# Design review: an antibody Fv against a PRC-barrel domain-containing protein

Target, a PRC-barrel domain-containing protein: MSDNIWGYQETSGHAAGADLIGYKVEATDGHIGKVDKHSDEVDSAYLVVDTGVWIFGKHVLLPAGTVQSIDADEQKIFVNLTKEQIKESPEFDKDKHVGDTGYHQQVGEYYNRNRSA

Starting Fv, numbered sequentially along each chain: VH: EVQLQESGPSLVKPSQTLSLTCSVTGDSVTSEIWSWIRKFPGNKLEYMGYIFWDGNIYYHPSLKSRISITRDTSKNQYYLQLNSVTTEDTATYYCARDPEEYWGQGTSVTVSS VL: DIVLTQSPATLSVTPGDSVSLSCRASQSVGGFIHWYQQKSHESPRLLIKYDDELNSGIPSRFSGSGSGTDFTLSINSVETEDFGMYFCQQSKYLPQTFGGGTKLEIK

Modelled complex:
């Protein structure tokens, strides 16, 4: 992952302006959900992923730096995280935490500590 | 390979409790999500409830007052208990692991006097 | 509860025909529709997961498509082993629900 967890890695294949809504998101050990929203704001890029019932039954926020690659042909995003790592992240409330600097700092610190898998 | 096998009675009288066991091999019942699903005469399928990896449980609202799902991690099994059964509970009962790639063979249960 | 309405209820075809089975949801469940086949005296078999992903070991004549509330399972060149029941299922909302099924039968 890059030094800036809030930015896409150069190797991810992210294209500026790409619409990622609806892309499926894959952890190293399986499917986790689909992109519901995303932000490409400089130093604050992220995905909001709807995990459905099978995974977490809620939305999660993934900083862009956790993205390993994007496959536009299959509309899939691969993150270099396990489902367990995402499950243990700071709980995301999609109505309160989008744009919340405190939450973003907390989740960024979490993924910086736990991205060495 | 993950395998699931249901076991329990094939005939239960009305007002009694239906008790089923799902025996799991090839995976731990503390991983993923483990469910009970039933198929009624007429091919209607219904999720009854789930036990999650962390022990949290969800029950279908229509069954909440009479259903219990539990597990025994030392035996790698999980269980269904359905109280106060009626003839409307006659169905084939399946255990399954979510994602729904793995199902047991199913066990037919008839509720009859 | 999310209602999944499958149509037609029965589809009579000859082997070699191509068919499409419909599943309509009462609310948006895109990204979370799965398709199962169930033959007599067998447990359900997962064919398609997450709208359009072919499950491992499933023949490529099966495919899924759709979004939002409208979904389709397609079988290209039906084979004799394909006859049976087909169910869609949603995993977006609790309780998870199944459609009423489509019976694929020989004409």
């Amino acid at each position: 992952m890059s030094d800036n967890i809030w930015g896409y890695q150069e190797t991810s294949g992210h294209a500026a302006g790409a619409d990622l809504i609806g892309y499926k998101v894959e952890a190293t050990d399986g499917h986790i959900g689909k992109v519901d929203k995303h932000s490409d704001e400089v130093d604050s890029a992220y995905l909001v992923v709807d995990t459905g019932v099978w995974i977490f039954g809620k939305h999660v926020l993934l900083p862009a730096g956790t993205v390993q690659s994007i496959d536009a042909d299959e509309q899939k995003i691969f993150v270099n995280l396990t489902k367990e790592q995402i499950k243990e992240s700071p709980e995301f409330d999609k109505d309160k935490h989008v744009g919340d600097t405190g939450y973003h700092q907390q989740v960024g610190e979490y993924y910086n500590r736990n991205r060495s898998a | 390979e993950v395998q699931l096998q249901e076991s329990g009675p094939s005939l239960v009288k009305p007002s009694q409790t239906l008790s089923l066991t799902c025996s799991v091999t090839g995976d731990s019942v503390t991983s993923e999500i483990w469910s009970w699903i039933r198929k009624f005469p007429g091919n209607k399928l219904e999720y009854m409830g789930y036990i999650f990896w962390d022990g949290n449980i969800y029950y279908h609202p229509s069954l909440k007052s009479r259903i219990s799902i539990t597990r025994d991690t030392s035996k790698n099994q999980y269980y269904l208990q359905l109280n106060s059964v009626t003839t409307e509970d006659t169905a084939t009962y399946y255990c399954a692991r979510d994602p729904e790639e793995y199902w047991g063979q199913g066990t037919s249960v008839t509720v009859s006097s | 509860d999310i209602v999944l309405t499958q149509s037609p209820a029965t589809l009579s075809v000859t082997p070699g025909d191509s068919v499409s089975l419909s599943c309509r949801a009462s609310q948006s469940v895109g990204g979370f529709i799965h398709w199962y086949q169930q033959k007599s005296h067998e447990s359900p078999r997962l064919l398609i997961k997450y709208d359009d992903e072919l499950n491992s070991g499933i023949p490529s004549r099966f495919s899924g498509s759709g979004s939002g509330t409208d979904f389709t399972l397609s079988i290209n060149s039906v084979e004799t082993e394909d006859f049976g029941m087909y169910f869609c299922q949603q995993s977006k909302y609790l309780p998870q629900t199944f459609g009423g099924g489509t019976k694929l039968e020989i004409k």

All structures and outcomes here were computed predictions, and none was checked by experiment.

## 1. VL G31P

The binder was altered by VL G31P in CDR-L1, and its predicted grip on the target loosened. The glycine had only grazed target K34, and the proline variant could not be placed reliably on the target. Proline restricts the backbone, so it may have disturbed a loop whose neighbouring residues, VL G30 and F32, both engaged the target. The starting design remained the incumbent.

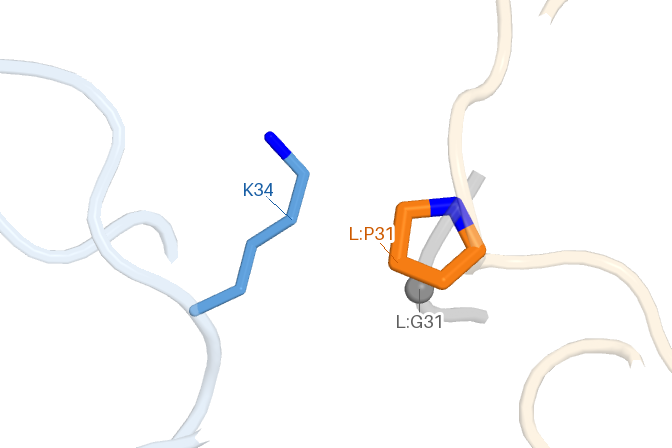
VL G31P beside target K34, with the old side chain in gray, the new one in orange and target residues in blue. The close-ups each come from a single predicted structure, whose polar contacts are dashed; the text counts only contacts that most of the models share.

## 2. VH E100K

The VH E100K variant was predicted to associate with the target more readily than the incumbent. This CDR-H3 glutamate had rested against target W54, whereas the lysine made no lasting contact. The surrounding packing shifted: target W54 lost VH D98 and VL S91 but gained VH W53, while target F56 exchanged VH W53 for VH F52 and N56. The benefit may therefore have been indirect, arising from how CDR-H2 settled against these aromatic residues in this design. The substitution was carried forward.

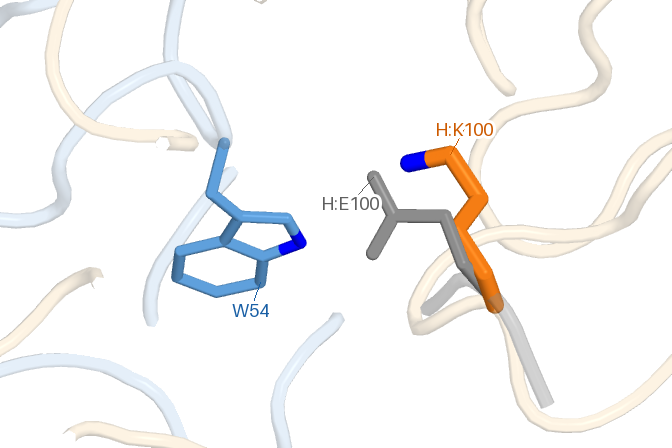
VH E100K with target W54.

## 3. VL K92L

When binding was assessed for VL K92L, the variant was predicted to bind less strongly than the incumbent. The CDR-L3 lysine had formed a salt bridge with target D50, while leucine merely brushed target D50, G52 and V53. VL F32 also traded target D50 for G33, VL E53 lost its salt bridge to target K24, and VL L94 lost contact with target F56. Giving up a charge pair for little new packing probably explained the decline. The lysine was retained.

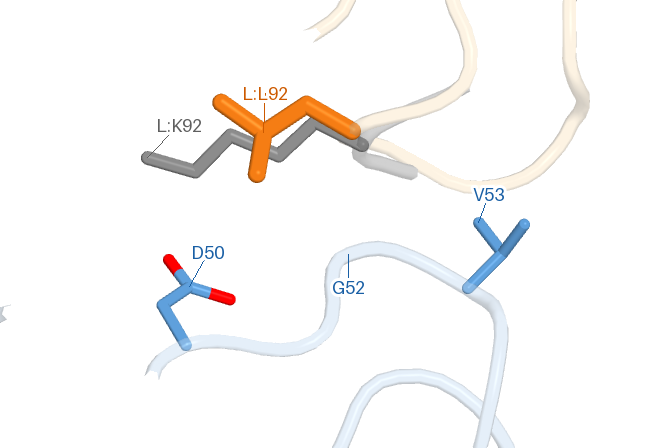
VL K92L with target D50, G52 and V53.

## 4. VH F52Y+N56K

For the VH F52Y+N56K variant, the computed strength of binding grew. Both CDR-H2 positions lay against target F56 before and after the change. The tyrosine added a hydrogen bond to the backbone of target V53, so it offered a polar anchor while keeping an aromatic ring. That was a plausible source of the gain, but neither substitution was tested alone, and the credit belonged to the pair. Both joined the incumbent.

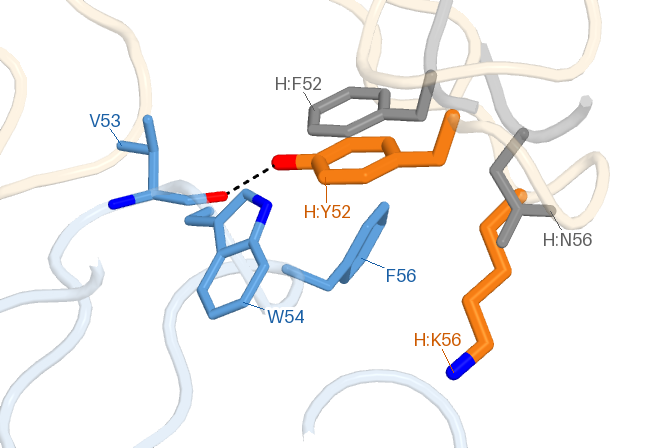
VH F52Y+N56K with target V53, W54 and F56.

## 5. VL F32I+S91T

Once the binder acquired VL F32I+S91T, the modelled complex was far less stable. VL F32 in CDR-L1 had covered target K34, D50, T51 and G52, and VL S91 in CDR-L3 had shared a main-chain hydrogen bond with target V53. The variant yielded no dependable binding geometry. Loss of the flat ring, crowding by the β-branched replacements, or both could have been responsible. Neither substitution was kept.

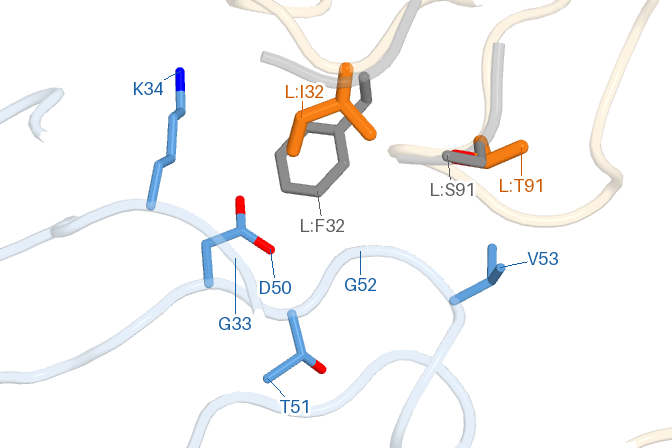
VL F32I+S91T laid onto the earlier design's pose, with target G33, K34, D50, T51, G52 and V53.

## 6. VL E53D

Under VL E53D, the predicted affinity moved upward. Like the glutamate, this CDR-L2 aspartate formed salt bridges with target K24 and K76 and stayed near the like-charged target E26, but it no longer packed against K24. The shorter acid may have held the same charge pairs with less flexibility to lose on binding, although the contacts alone did not explain the gain. The substitution entered the incumbent.

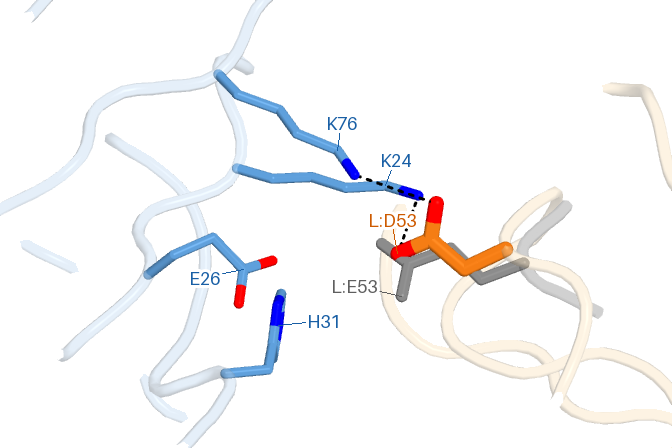
VL E53D with target K24, E26, H31 and K76.

## 7. VL L94F

The binder was altered by VL L94F, and its predicted grip stayed about as it was. The CDR-L3 leucine had contacted target V53, and phenylalanine extended that contact to target F56 and G57. The site evidently had room for a larger hydrophobic side chain, but covering more of the loop brought no clear benefit. The incumbent kept its leucine.

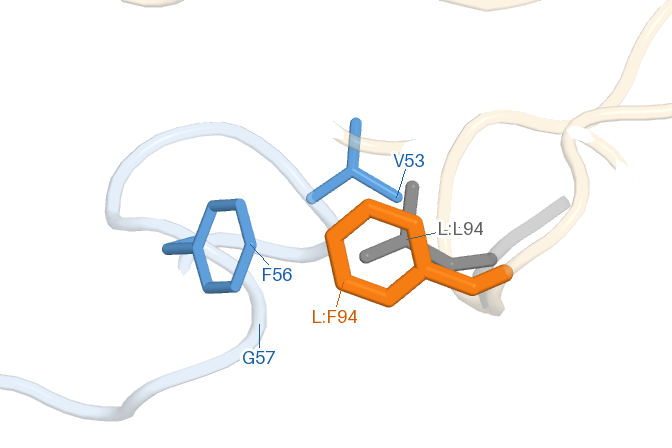
VL L94F with target V53, F56 and G57.

## 8. VH Y52S + VL G31R

The variant carrying VH Y52S + VL G31R was predicted to associate far less readily than the incumbent. Serine removed the ring that had met target F56 and carried a hydroxyl to the backbone of target V53. Arginine put bulk and positive charge where glycine had skimmed target K34. Either change could have been harmful, and with no trustworthy model of the complex, the new contacts were unknown. Both were discarded.

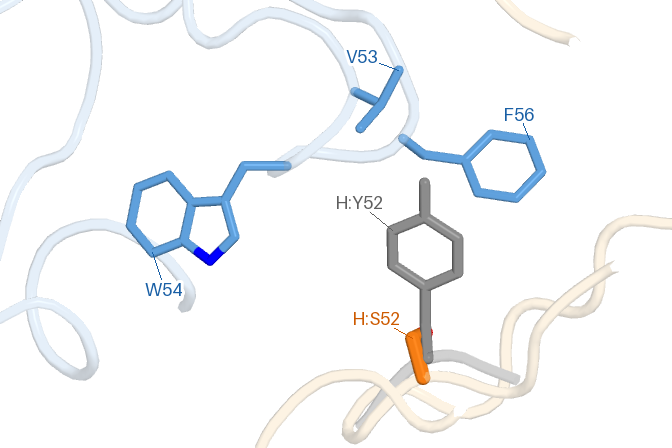
VH Y52S laid onto the earlier design's pose, with target V53, W54 and F56.

## 9. VH D98E + VL L94F

Assessed for binding, the VH D98E + VL L94F variant was expected to bind about as strongly as the incumbent. Neither acid at VH position 98 in CDR-H3 touched the target consistently, while VL F94 again reached beyond target V53 to F56 and G57. Lengthening the acid thus appeared to add nothing to an already neutral substitution, and the pair was not adopted.

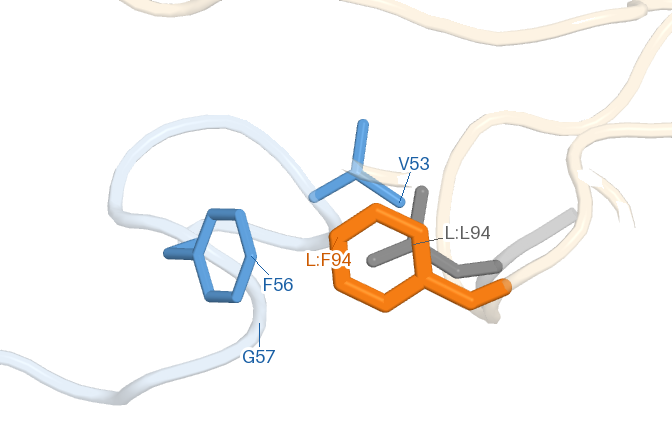
VL L94F with target V53, F56 and G57.

## 10. VH Y52I + VL S91F

For VH Y52I + VL S91F, the predicted strength of binding shrank sharply. Isoleucine still met target F56, now joined by VH Y50, but the tyrosine's hydrogen bond to target V53 was gone. VL F91 preserved the main-chain bond that serine had made with that same valine. The missing tyrosine, the added bulk in CDR-L3, or both may have caused the loss. The incumbent stood.

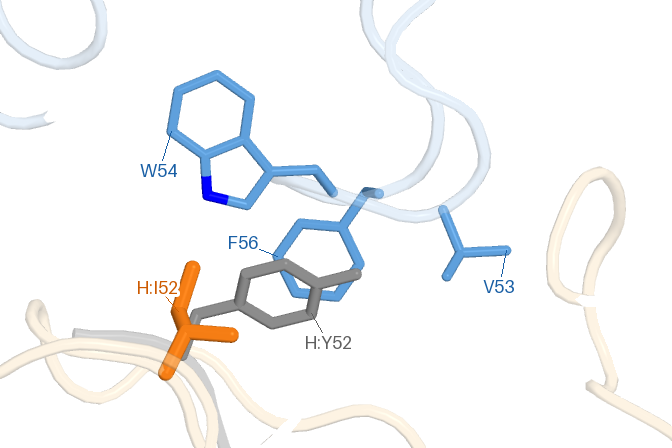
VH Y52I with target V53, W54 and F56.

## 11. VH D54N

With VH D54N in the binder, the modelled complex was about as stable as before. This CDR-H2 position made no persistent target contact as either aspartate or asparagine. Removing the charge while keeping nearly the same shape seemed to matter little, and the aspartate stayed.

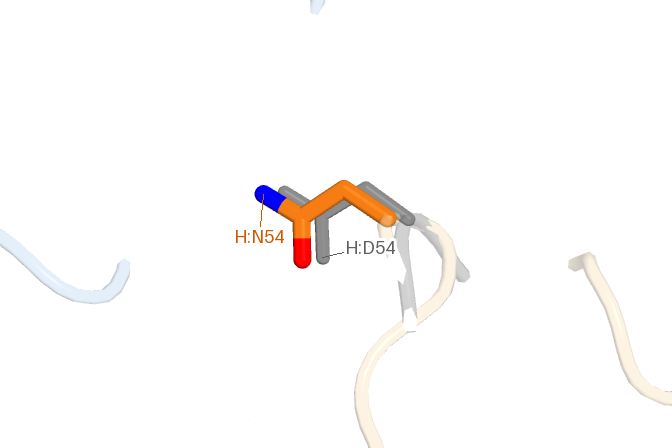
VH D54N, with no target residue close enough to be drawn.

## 12. VL L94F+Q96E

Under VL L94F+Q96E, the computed affinity hardly moved. The phenylalanine once more spread across target V53, F56 and G57. Nearby in CDR-L3, glutamate leaned on target V53 just as glutamine had, suggesting that this contact depended more on shape than on charge. Neither substitution was carried forward.

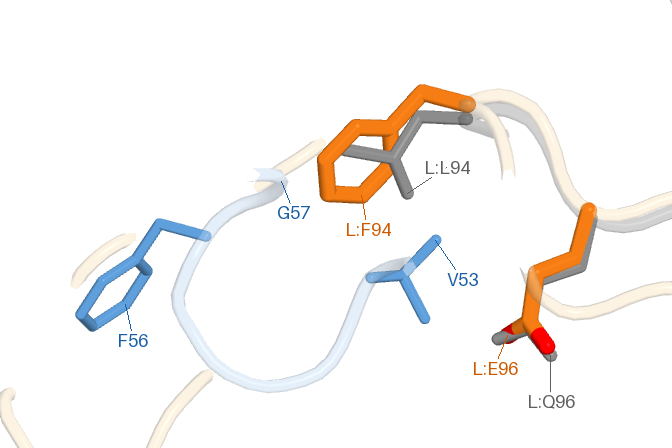
VL L94F+Q96E with target V53, F56 and G57.

## 13. VH K100E

The binder was altered by VH K100E, restoring the starting residue, and its predicted grip was essentially unchanged. Neither residue held a steady target contact, so the glutamate had not recovered its original packing against target W54. The advantage of lysine in design 2 apparently depended on the surrounding sequence, and the substitutions adopted since may have made it dispensable. The incumbent retained the lysine.

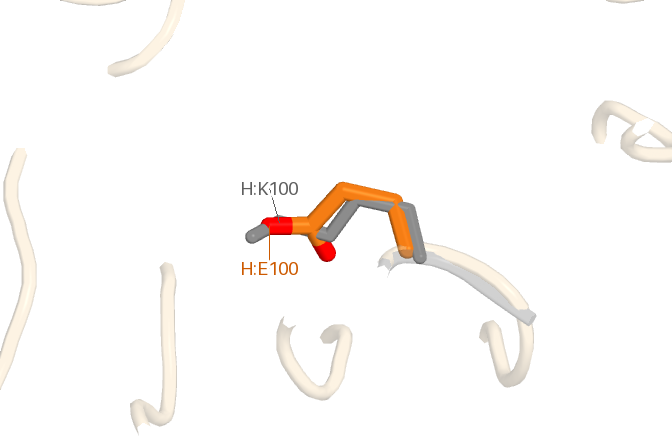
VH K100E, with no target residue near enough to be shown.

## 14. VH D98E + VL Q96E

The VH D98E + VL Q96E variant was predicted to associate about as readily as the incumbent. VH position 98 still had no regular partner on the target, and VL position 96 kept its contact with target V53. Each substitution had been tolerated alongside VL L94F, and they were equally tolerated together. The incumbent was left unchanged.

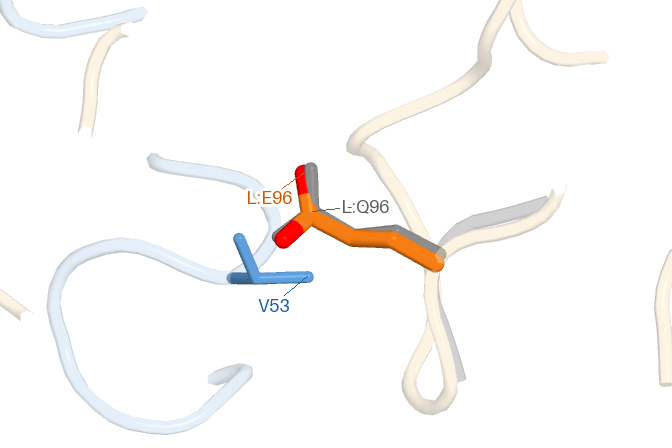
VL Q96E with target V53.

## 15. VL I33L

When VL I33L was assessed, the variant was predicted to bind about as strongly as the incumbent. Although this CDR-L1 position adjoined VL F32, neither isoleucine nor leucine engaged the target in a sustained way. Exchanging hydrophobic isomers probably left the loop much as it was. The isoleucine was kept.

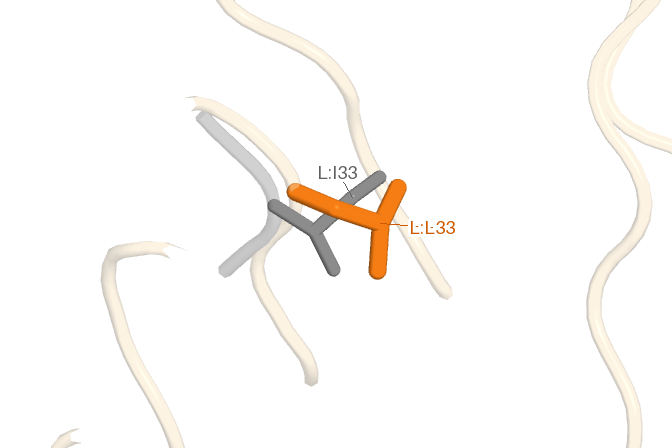
VL I33L, with no target residue close enough to appear.

## 16. VL Q96E

For VL Q96E alone, the computed strength of binding persisted at about the incumbent's level. Glutamate and glutamine both sat against target V53. In agreement with designs 12 and 14, this CDR-L3 site appeared to accept an acid or an amide of similar size. The substitution was not adopted.

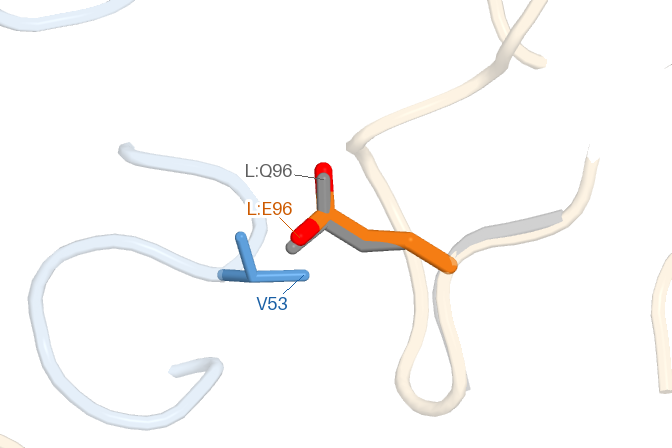
VL Q96E beside target V53.

## The resulting design and the target's preferences

The best design overall was the incumbent established in design 6, carrying VH F52Y+N56K+E100K and VL E53D. It was predicted to bind far better than the starting Fv, and its interface was modelled with confidence.

Final sequence: VH: EVQLQESGPSLVKPSQTLSLTCSVTGDSVTSEIWSWIRKFPGNKLEYMGYIYWDGKIYYHPSLKSRISITRDTSKNQYYLQLNSVTTEDTATYYCARDPKEYWGQGTSVTVSS VL: DIVLTQSPATLSVTPGDSVSLSCRASQSVGGFIHWYQQKSHESPRLLIKYDDDLNSGIPSRFSGSGSGTDFTLSINSVETEDFGMYFCQQSKYLPQTFGGGTKLEIK

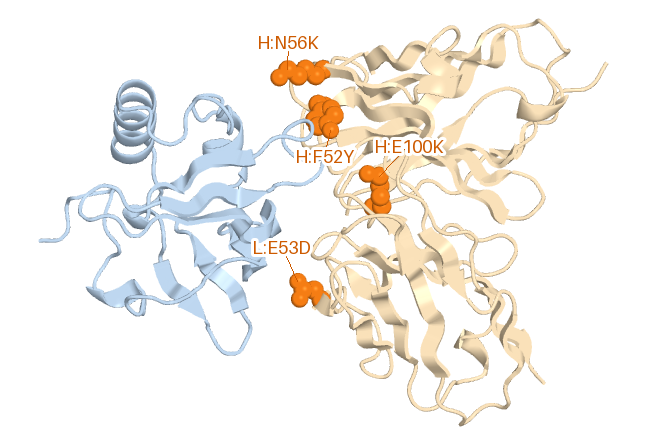
The whole final complex, with the target in pale blue, the binder in pale orange and the side chains that differ from the start as orange spheres.

The predictions favored a binder that enclosed the target's hydrophobic loop from V53 to F56 and hydrogen-bonded to its backbone. VH I33 and W53 met target W54, with VH W53 also reaching target I55 and K87. VH Y52, K56 and Y58 gathered around target F56, and VL L94 and Q96 lay against target V53. Tyrosine appeared best suited to VH position 52, where it supplied both a ring and a hydrogen bond, though its gain came together with VH K56. The main chain of VL S91 also bonded to target V53, and the aromatic VL F32 covered the adjoining surface.

Around that core, the predictions favored complementary charges. Acids at VL positions 52 and 53 paired with target K24, and the latter, better as aspartate than glutamate, also reached target K76. VL K92 paired with target D50, and VH E32 with target K83. The roles of VH E32, I33, W53 and Y58 and of VL D52 rested on modelled contacts alone, since these residues were never varied.

The predictions disfavored proline at VL position 31 and leucine in place of VL K92. The largest losses came from paired substitutions that removed the aromatic ring at VH position 52 or VL position 32 while enlarging VL G31 or S91, so the cautious reading was to keep those rings and leave those small residues small. Extra bulk at VL position 94, an acid at VL position 96 and conservative changes outside the contact surface were tolerated, but offered no predicted gain.